A binder for this site on a nucleotidyltransferase from unclassified Eubacteriales faces a mostly helical surface where aromatic and aliphatic side chains lie among acids, amides and lysines. It has to cover the greasy parts without burying polar groups unpartnered. All structures and outcomes here are computed predictions, and none comes from an assay.

Target sequence: MNSTIILNTIKKYRNNFIEYGISKIGLFGSYINDSNNEESDIDILIKFEEGKKNFDNYISIKFLLEDIFNKKVDLVDEDCIREELKYSILGSVMYV

Starting nanobody (VHH): QVQLVESGGGLVQAGGSLRLSCAASGRTFNIVFTGWFRQAPGKEREIVGAINWKVGSIYYADSVRGRVTISRDYAQNTVYLQMNSLKPEDTAVYYCAAGALIYDYEEGRPVLKRYWGQGTQVTVSS

Here is the predicted structure of the unmutated complex.
């Protein structure tokens, strides 16, 4: 599984993520940097629409993505990125 | 299309333990996750924890972390909530819920639908 397959799959499910209040969704981390292996978690960045951030939506998206890819997903909220990592992550993310 | 039946609730003294069961039937192959929720009188329903069926990832709410365990019996399509060190504050109706992918013909795509059990009362006396 490579970054192209992951991104195209996320694009297919875009309307499902919009339903949970997601305004942006993208791939970062090892799958973008070509440093992934069979044990790599999929690193996904999201942004919620104002007023749509809640835990029920977060867990629904996380578990939906894990079901789709049959792999653990590290789901990161763009608004919660540590300041030290912000430019690295946002500079490398490939949004759908 | 998915039916959930909770069991195992009841009255228990503070410090005690209970094991709740949630048996799923119907189109269970569509289930993505099962979760436990609770609602105390006069309060909003809150998540207790949830398990992803495919990957096995488990989440626990901070209010119960360290005191509860979620496990699954794959053969019986049953999810368990083991609760230990129970407190009067844990008194609530506990609901089992599942998220399942169902094709929505109006939307022309799969949607994640939520299904709920009828709930089981847990009462913790002091």
């Amino acid at each position: 599984m490579n970054s192209t397959i992951i991104l195209n799959t996320i694009k297919k499910y875009r309307n499902n993520f919009i339903e949970y209040g997601i305004s942006k969704i993208g791939l970062f981390g090892s799958y973008i940097n070509d440093s992934n292996n069979e044990e790599s978690d999929i690193d996904i960045l999201i942004k919620f629409e104002e007023g749509k951030k809640n835990f029920d939506n977060y867990i629904s998206i996380k578990f939906l993505l894990e079901d789709i890819f049959n792999k653990k997903v590290d789901l990161v909220d763009e608004d919660c990125i540590r300041e030290e990592l912000k430019y690295s992550i946002l500079g490398s993310v490939m949004y759908v | 299309q998915v039916q959930l039946v909770e069991s195992g609730g009841g009255l228990v003294q503070a410090g005690g333990s209970l094991r709740l069961s949630c048996a799923a039937s119907g189109r269970t192959f569509n289930i993505v996750f099962t979760g436990w929720f609770r609602q105390a009188p006069g309060k909003e329903r809150e998540i207790v924890g949830a398990i992803n069926w495919k990957v096995g990832s488990i989440y626990y709410a901070d209010s119960v972390r360290g005191r509860v365990t979620i496990s699954r019996d794959y053969a019986q399509n049953t999810v368990y909530l083991q609760m230990n060190s129970l407190k009067p504050e844990d008194t609530a109706v506990y609901y089992c819920a599942a998220g399942a992918l169902i094709y929505d013909y109006e939307e022309g795509r799969p949607v994640l639908k939520r299904y709920w059990g009828q709930g089981t009362q847990v009462t913790v006396s002091s």

Residues are numbered sequentially along each chain, not by an antibody scheme. In the starting model, binder V32 and F33 of CDR1 and N52 of CDR2 gather around target F63. The rest of CDR2 reaches target F55, I59, E66, D67 and the loop from N70 to K72, while CDR3 lies against a patch that includes target N16, Y20, S60 and L64.

Each trial makes one mutation in the incumbent, the best design so far, and is compared with it. A mutation carries forward only when its design becomes the incumbent.

## Trial 1: V55T

With V55T in CDR2, predicted affinity decreases. The binder's valine rests against target E66, N70, K71 and K72, whereas threonine keeps only N70. The two are similar in shape, but trading a methyl for a hydroxyl probably suits the carbon-rich parts of these side chains less well. Binder K54 and R114 also lose their salt bridges, although R45 gains one with target D56.

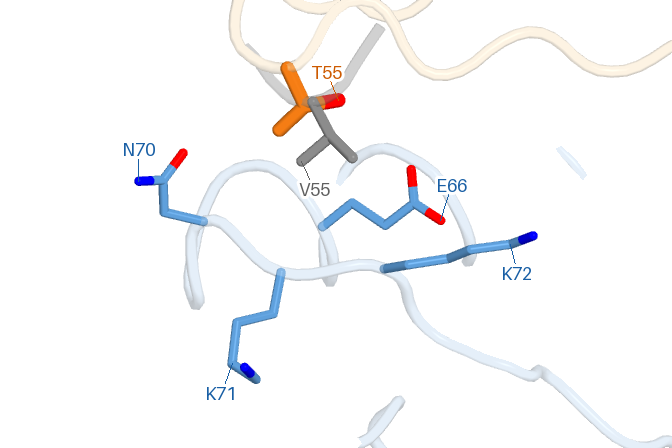
V55T beside target E66, N70, K71 and K72, with the old side chain gray, the new one orange and target residues blue. Here and below, any dashes link polar atoms that lie close in one sampled model; the text goes by what most predictions agree on, which may be fewer bonds.

## Trial 2: R109D

R109D in CDR3 is predicted to stabilize the complex, and the variant becomes the incumbent. Arginine touches target N15, hydrogen-bonds to N16 and pairs with E19, while aspartate only grazes K12 and N15. The benefit may come from how the neighboring loop settles: binder P110 now meets target Y13, and binder L112 gains a backbone hydrogen bond to target N16 and contact with L64.

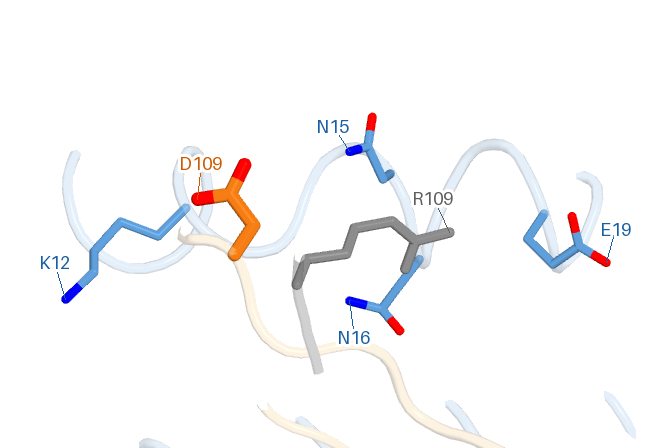
R109D with target K12, N15, N16 and E19.

## Trial 3: V55T

When V55T is made in the new incumbent, the modelled interface deteriorates. Threonine again holds only target N70, giving up E66 and K71, and binder K54 again loses its salt bridge with target D67. The repeat suggests that a nonpolar side chain here helps seat this part of CDR2.

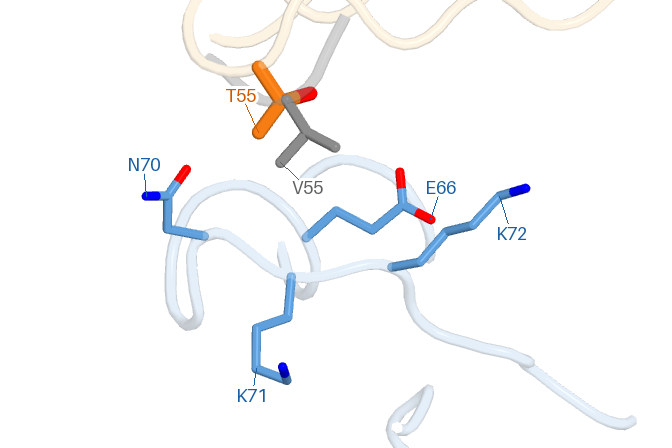
V55T with target E66, N70, K71 and K72.

## Trial 4: R114T

Predicted affinity decreases sharply with R114T in CDR3. In the incumbent, this arginine lies against target Y20 and hydrogen-bonds to N57 and S60. Threonine merely brushes Y20, apparently too short to reach the polar partners that a long, flexible hydrogen-bond donor can serve.

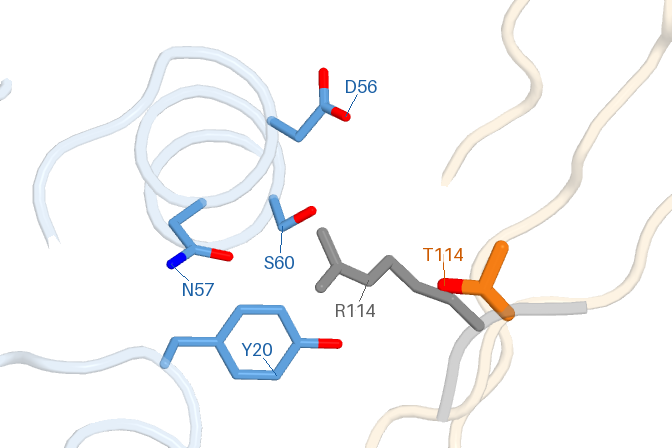
R114T with target Y20, D56, N57 and S60.

## Trial 5: F33L

F33L in CDR1 is predicted to destabilize the complex severely. The binder's phenylalanine sits against target S60 and F63. The leucine variant cannot be placed on the target with confidence, so its contacts are unknown. Leucine is also hydrophobic, which suggests that the size or flat face of the ring matters.

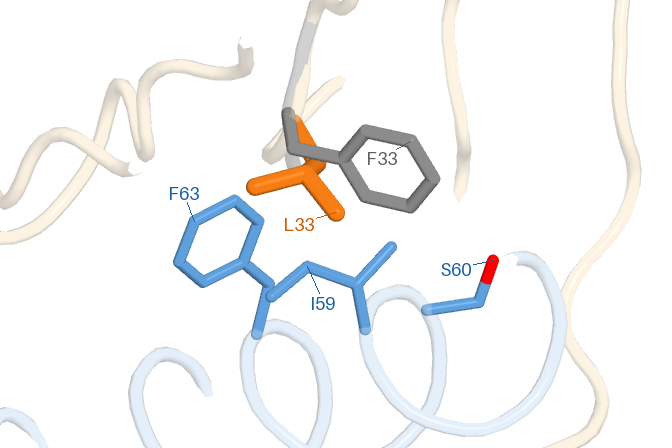
F33L, with the variant laid onto the earlier design's pose, near target I59, S60 and F63.

## Trial 6: N52F

The modelled interface deteriorates with N52F in CDR2. Asparagine both touches target F63 and hydrogen-bonds to its backbone. Phenylalanine keeps the contact and adds E66, but cannot make that bond. Binder F37, I47 and Y59 gain contacts while V32, F33 and K54 each lose one, as though the ring shifts how the binder sits.

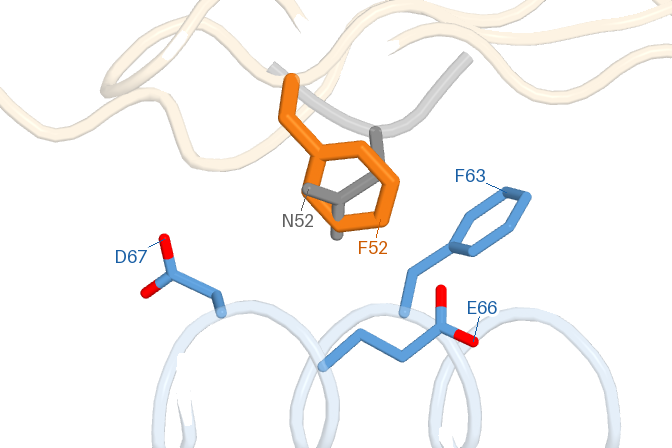
N52F with target F63, E66 and D67.

## Trial 7: N52Q

Predicted affinity increases with N52Q, which joins R109D in the incumbent. Glutamine preserves the hydrogen bond to the target F63 backbone and also reaches E66, so one extra methylene seems to add contact without sacrificing the amide's role. Binder V55 picks up target K72, and binder S57 meets target F63. Binder R114 trades target Y20 and N57 for a salt bridge with D56.

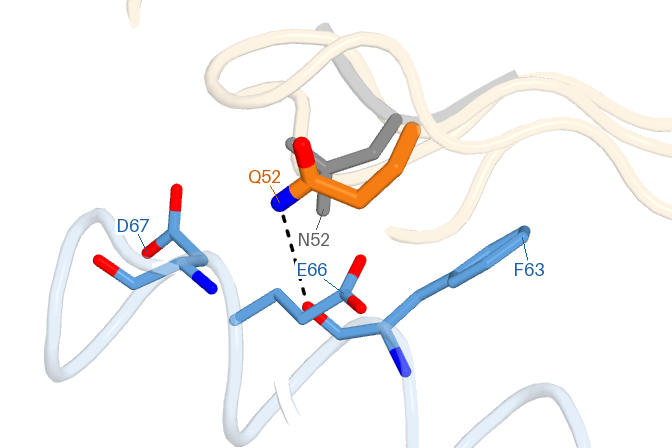
N52Q with target F63, E66 and D67.

## Trial 8: F33W

F33W leaves predicted affinity essentially unchanged, so the incumbent stays. Tryptophan keeps the contact with target F63 but not the one with S60. Taken with the leucine result, this suggests that binder position 33 needs an aromatic ring and gains nothing from a larger one.

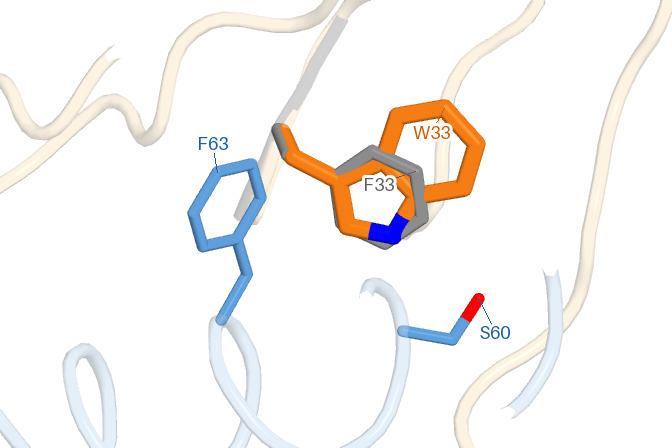
F33W with target S60 and F63.

## Trial 9: G108K

G108K in CDR3 makes no appreciable difference to the modelled interface and is not kept. Neither glycine nor lysine is in lasting contact with the target, so the added charge has no evident partner.

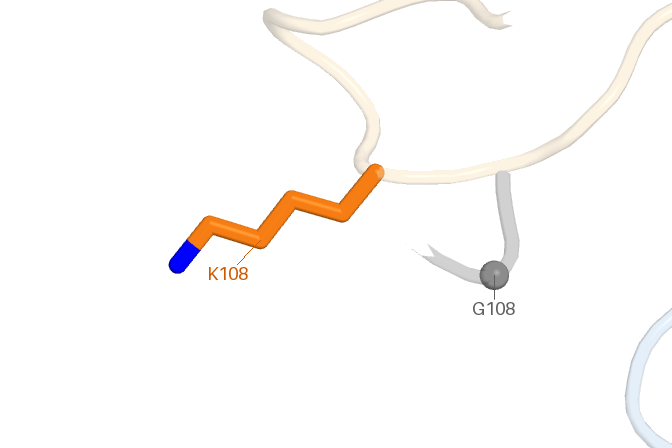
G108K, with the old binder laid onto the new pose and no target residue near enough to draw.

## Trial 10: P110W

Predicted affinity holds about level with P110W in CDR3, and proline stays. Tryptophan loses proline's contact with target Y13 but retains the backbone hydrogen bond to target N16. That bond needs no particular side chain, which may explain why so large a swap is tolerated.

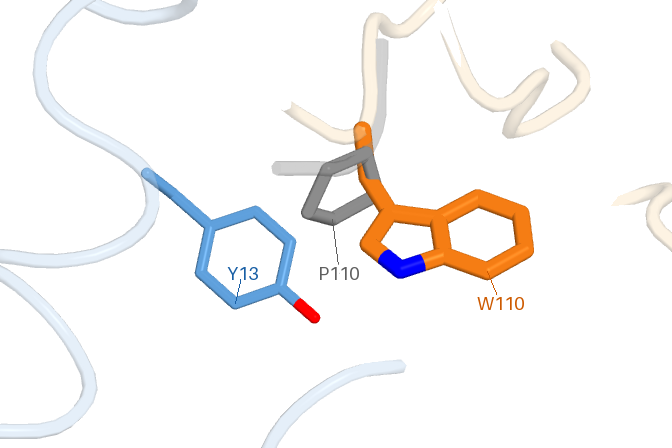
P110W with target Y13.

## Trial 11: V111H

V111H in CDR3 is predicted neither to stabilize nor to destabilize the complex, and is not carried forward. Valine only skims target N16, while histidine hydrogen-bonds to target E19. Binder V55 meanwhile loses target K72. A new bond at the edge of the site may be worth little when water can satisfy both partners.

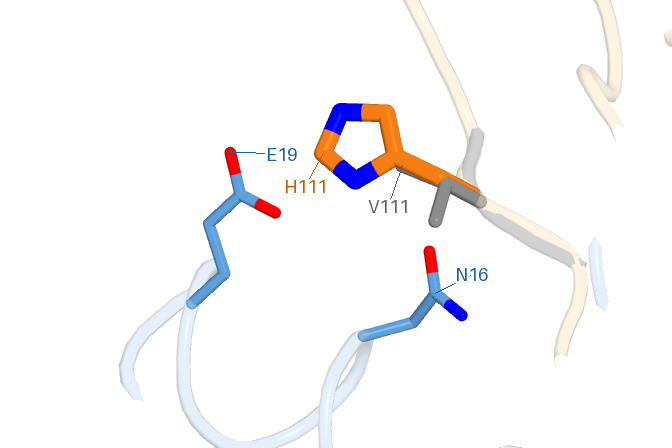
V111H with target N16 and E19.

## Trial 12: P110D

With P110D, the modelled interface is about as good as before, and the incumbent stands. Like tryptophan, aspartate gives up target Y13 and keeps the backbone bond to N16. Binder E107 adds a hydrogen bond to target N15. Three very different residues fare alike here, pointing to the main chain as the useful part.

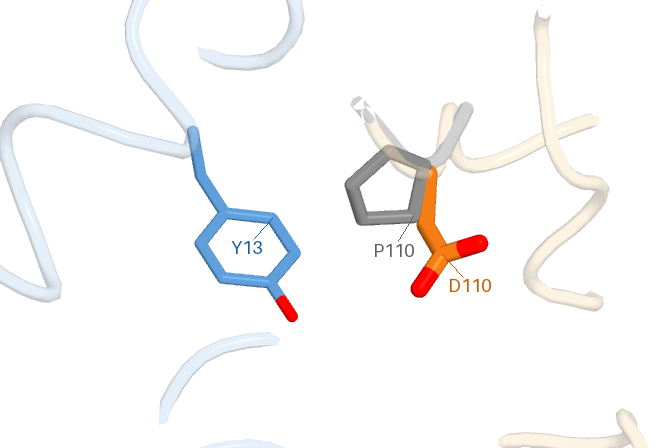
P110D with target Y13.

## Trial 13: L112I

L112I in CDR3 brings a large decrease in predicted affinity. Leucine lies against target Y20 and bonds through its backbone to N16. Isoleucine touches Y20 and L64 but loses that bond. Binder L101 also parts from target L64, binder F33 from target S60, and binder S57 from target F63. Branching next to the main chain plausibly disturbs the loop's fit, even with size and hydrophobicity conserved.

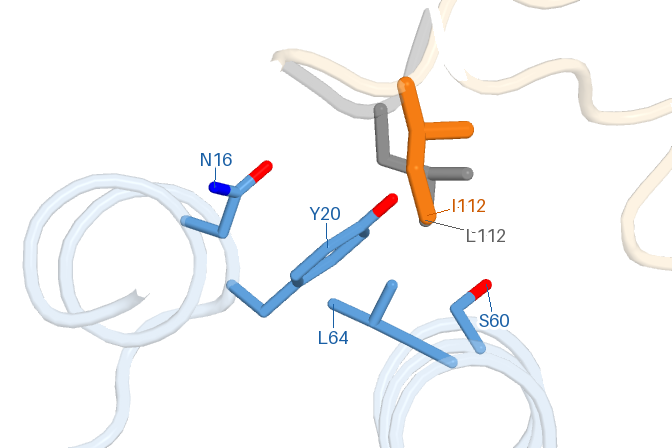
L112I with target N16, Y20, S60 and L64.

## Trial 14: V32K

Predicted affinity scarcely moves with V32K in CDR1, so valine remains. Valine touches target F63 and D67, while lysine leaves F63 and forms a salt bridge with D67. Binder R114 trades its own bridge with target D56 for Y20 and N57. The gains and losses appear to cancel.

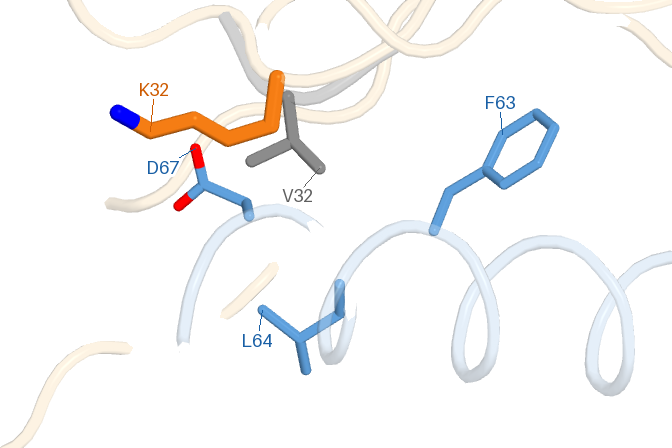
V32K with target F63, L64 and D67.

## Trial 15: G99N

The modelled interface improves with G99N in CDR3, and the mutation enters the incumbent. Glycine makes no persistent contact, whereas asparagine hydrogen-bonds to target Y20. The amide probably helps by giving a polar partner to a tyrosine that binder L112 already covers. The one contact lost is between binder V32 and target F63.

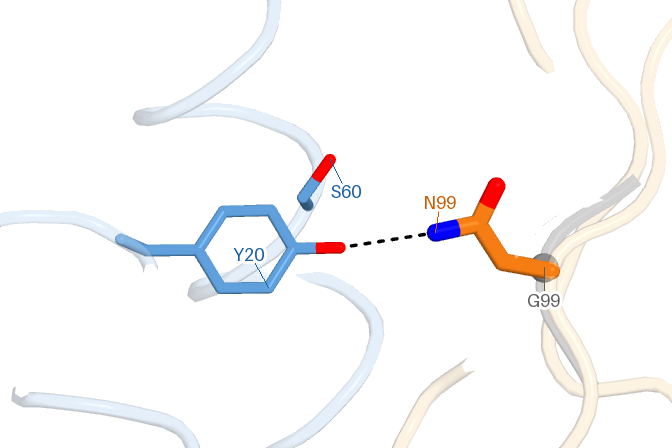
G99N with target Y20 and S60.

## Trial 16: L101V

L101V in CDR3 is predicted to destabilize the complex. Leucine spans target Y13 and L64, but the shorter valine makes only glancing contact with L64 and D67. Binder P110 and L112 both lose their backbone bonds to target N16, suggesting that this hydrophobic contact also holds the loop in position.

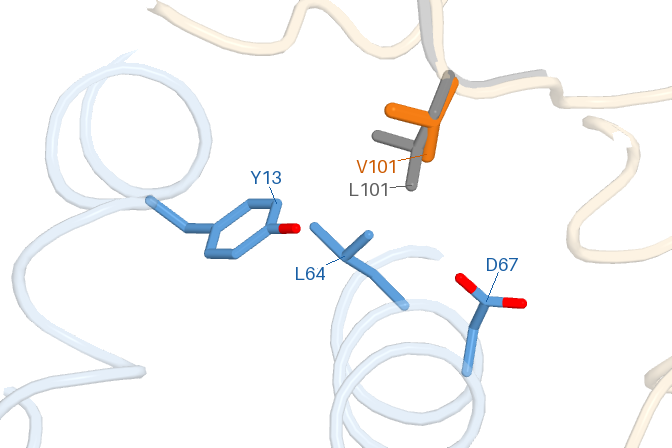
L101V with target Y13, L64 and D67.

## Trial 17: S57K

With S57K in CDR2, predicted affinity decreases. Serine touches target F63 and hydrogen-bonds to E66. Lysine might seem a natural partner for that glutamate, but it ends up near target K72, where repulsion is likely. Binder Q52 also loses its bond to the target F63 backbone and its contact with E66.

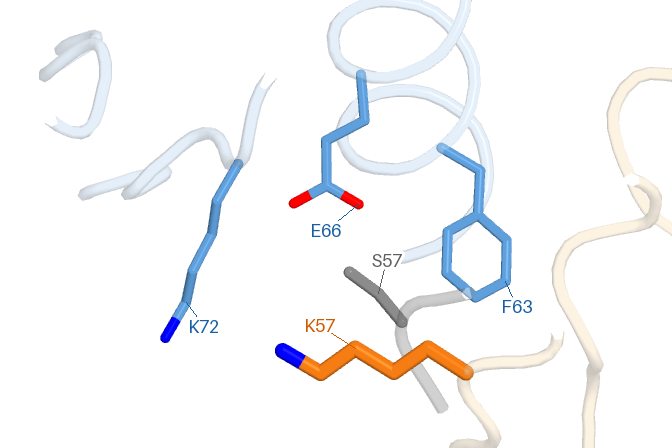
S57K with target F63, E66 and K72.

## Trial 18: Q52Y

The modelled interface deteriorates markedly with Q52Y. Tyrosine touches target F63, E66 and D67 and hydrogen-bonds to the backbones of the latter two, but forfeits glutamine's bond to the F63 backbone. Binder K54 loses its own bond to the target D67 backbone, and binder A50 leaves target F63. As with phenylalanine, the ring seems to make contacts at its neighbors' expense.

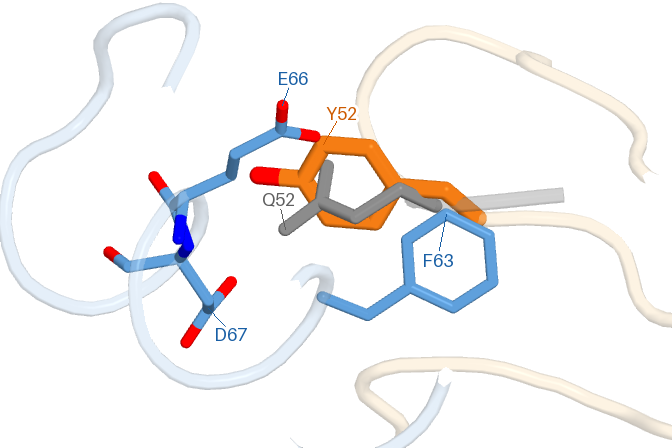
Q52Y with target F63, E66 and D67.

## What the target wants

The best design overall carries N52Q+G99N+R109D. Its predicted affinity is much higher than that of the starting nanobody, and its interface is modelled with confidence.

Final sequence: QVQLVESGGGLVQAGGSLRLSCAASGRTFNIVFTGWFRQAPGKEREIVGAIQWKVGSIYYADSVRGRVTISRDYAQNTVYLQMNSLKPEDTAVYYCAANALIYDYEEGDPVLKRYWGQGTQVTVSS

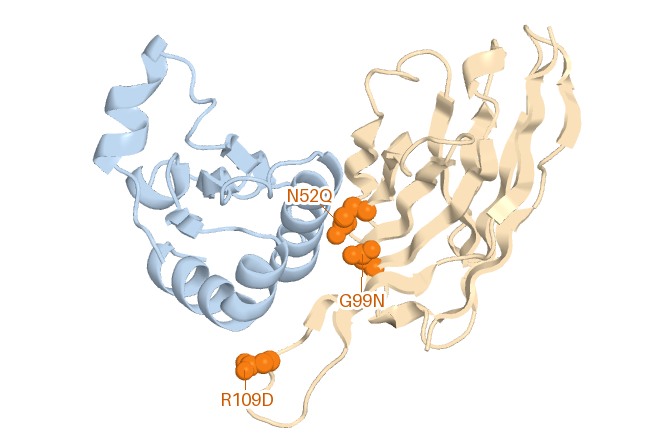
The whole final complex, with the target pale blue, the binder pale orange and side chains that differ from the start as orange spheres.

Around target F63, the predictions favor an aromatic residue at binder position 33 and an amide, preferably glutamine, at 52 to bond with the target backbone. Nearby, they favor valine at binder 55 against the target loop and a small polar residue at 57 for target E66. Binder K54, never mutated, pairs with target D67.

On the patch formed by target Y13, N16, Y20 and L64, they favor leucines at binder 101 and 112, an asparagine at 99 for Y20, and a CDR3 backbone placed to bond with N16. Binder 114 does best with arginine, which can reach target D56, N57 or S60. Aspartate is preferred to arginine at binder 109 despite making little contact itself. Positions 32, 108, 110 and 111 tolerate the mutations tried without benefit.

The models argue against rings at binder 52, leucine at 33, lysine at 57, and β-branched replacements at 101, 112 and 114. Even threonine for valine at 55 is disfavored. A mutation that looks conservative or adds contacts can still lower predicted affinity, often while disrupting the bonds its neighbors make.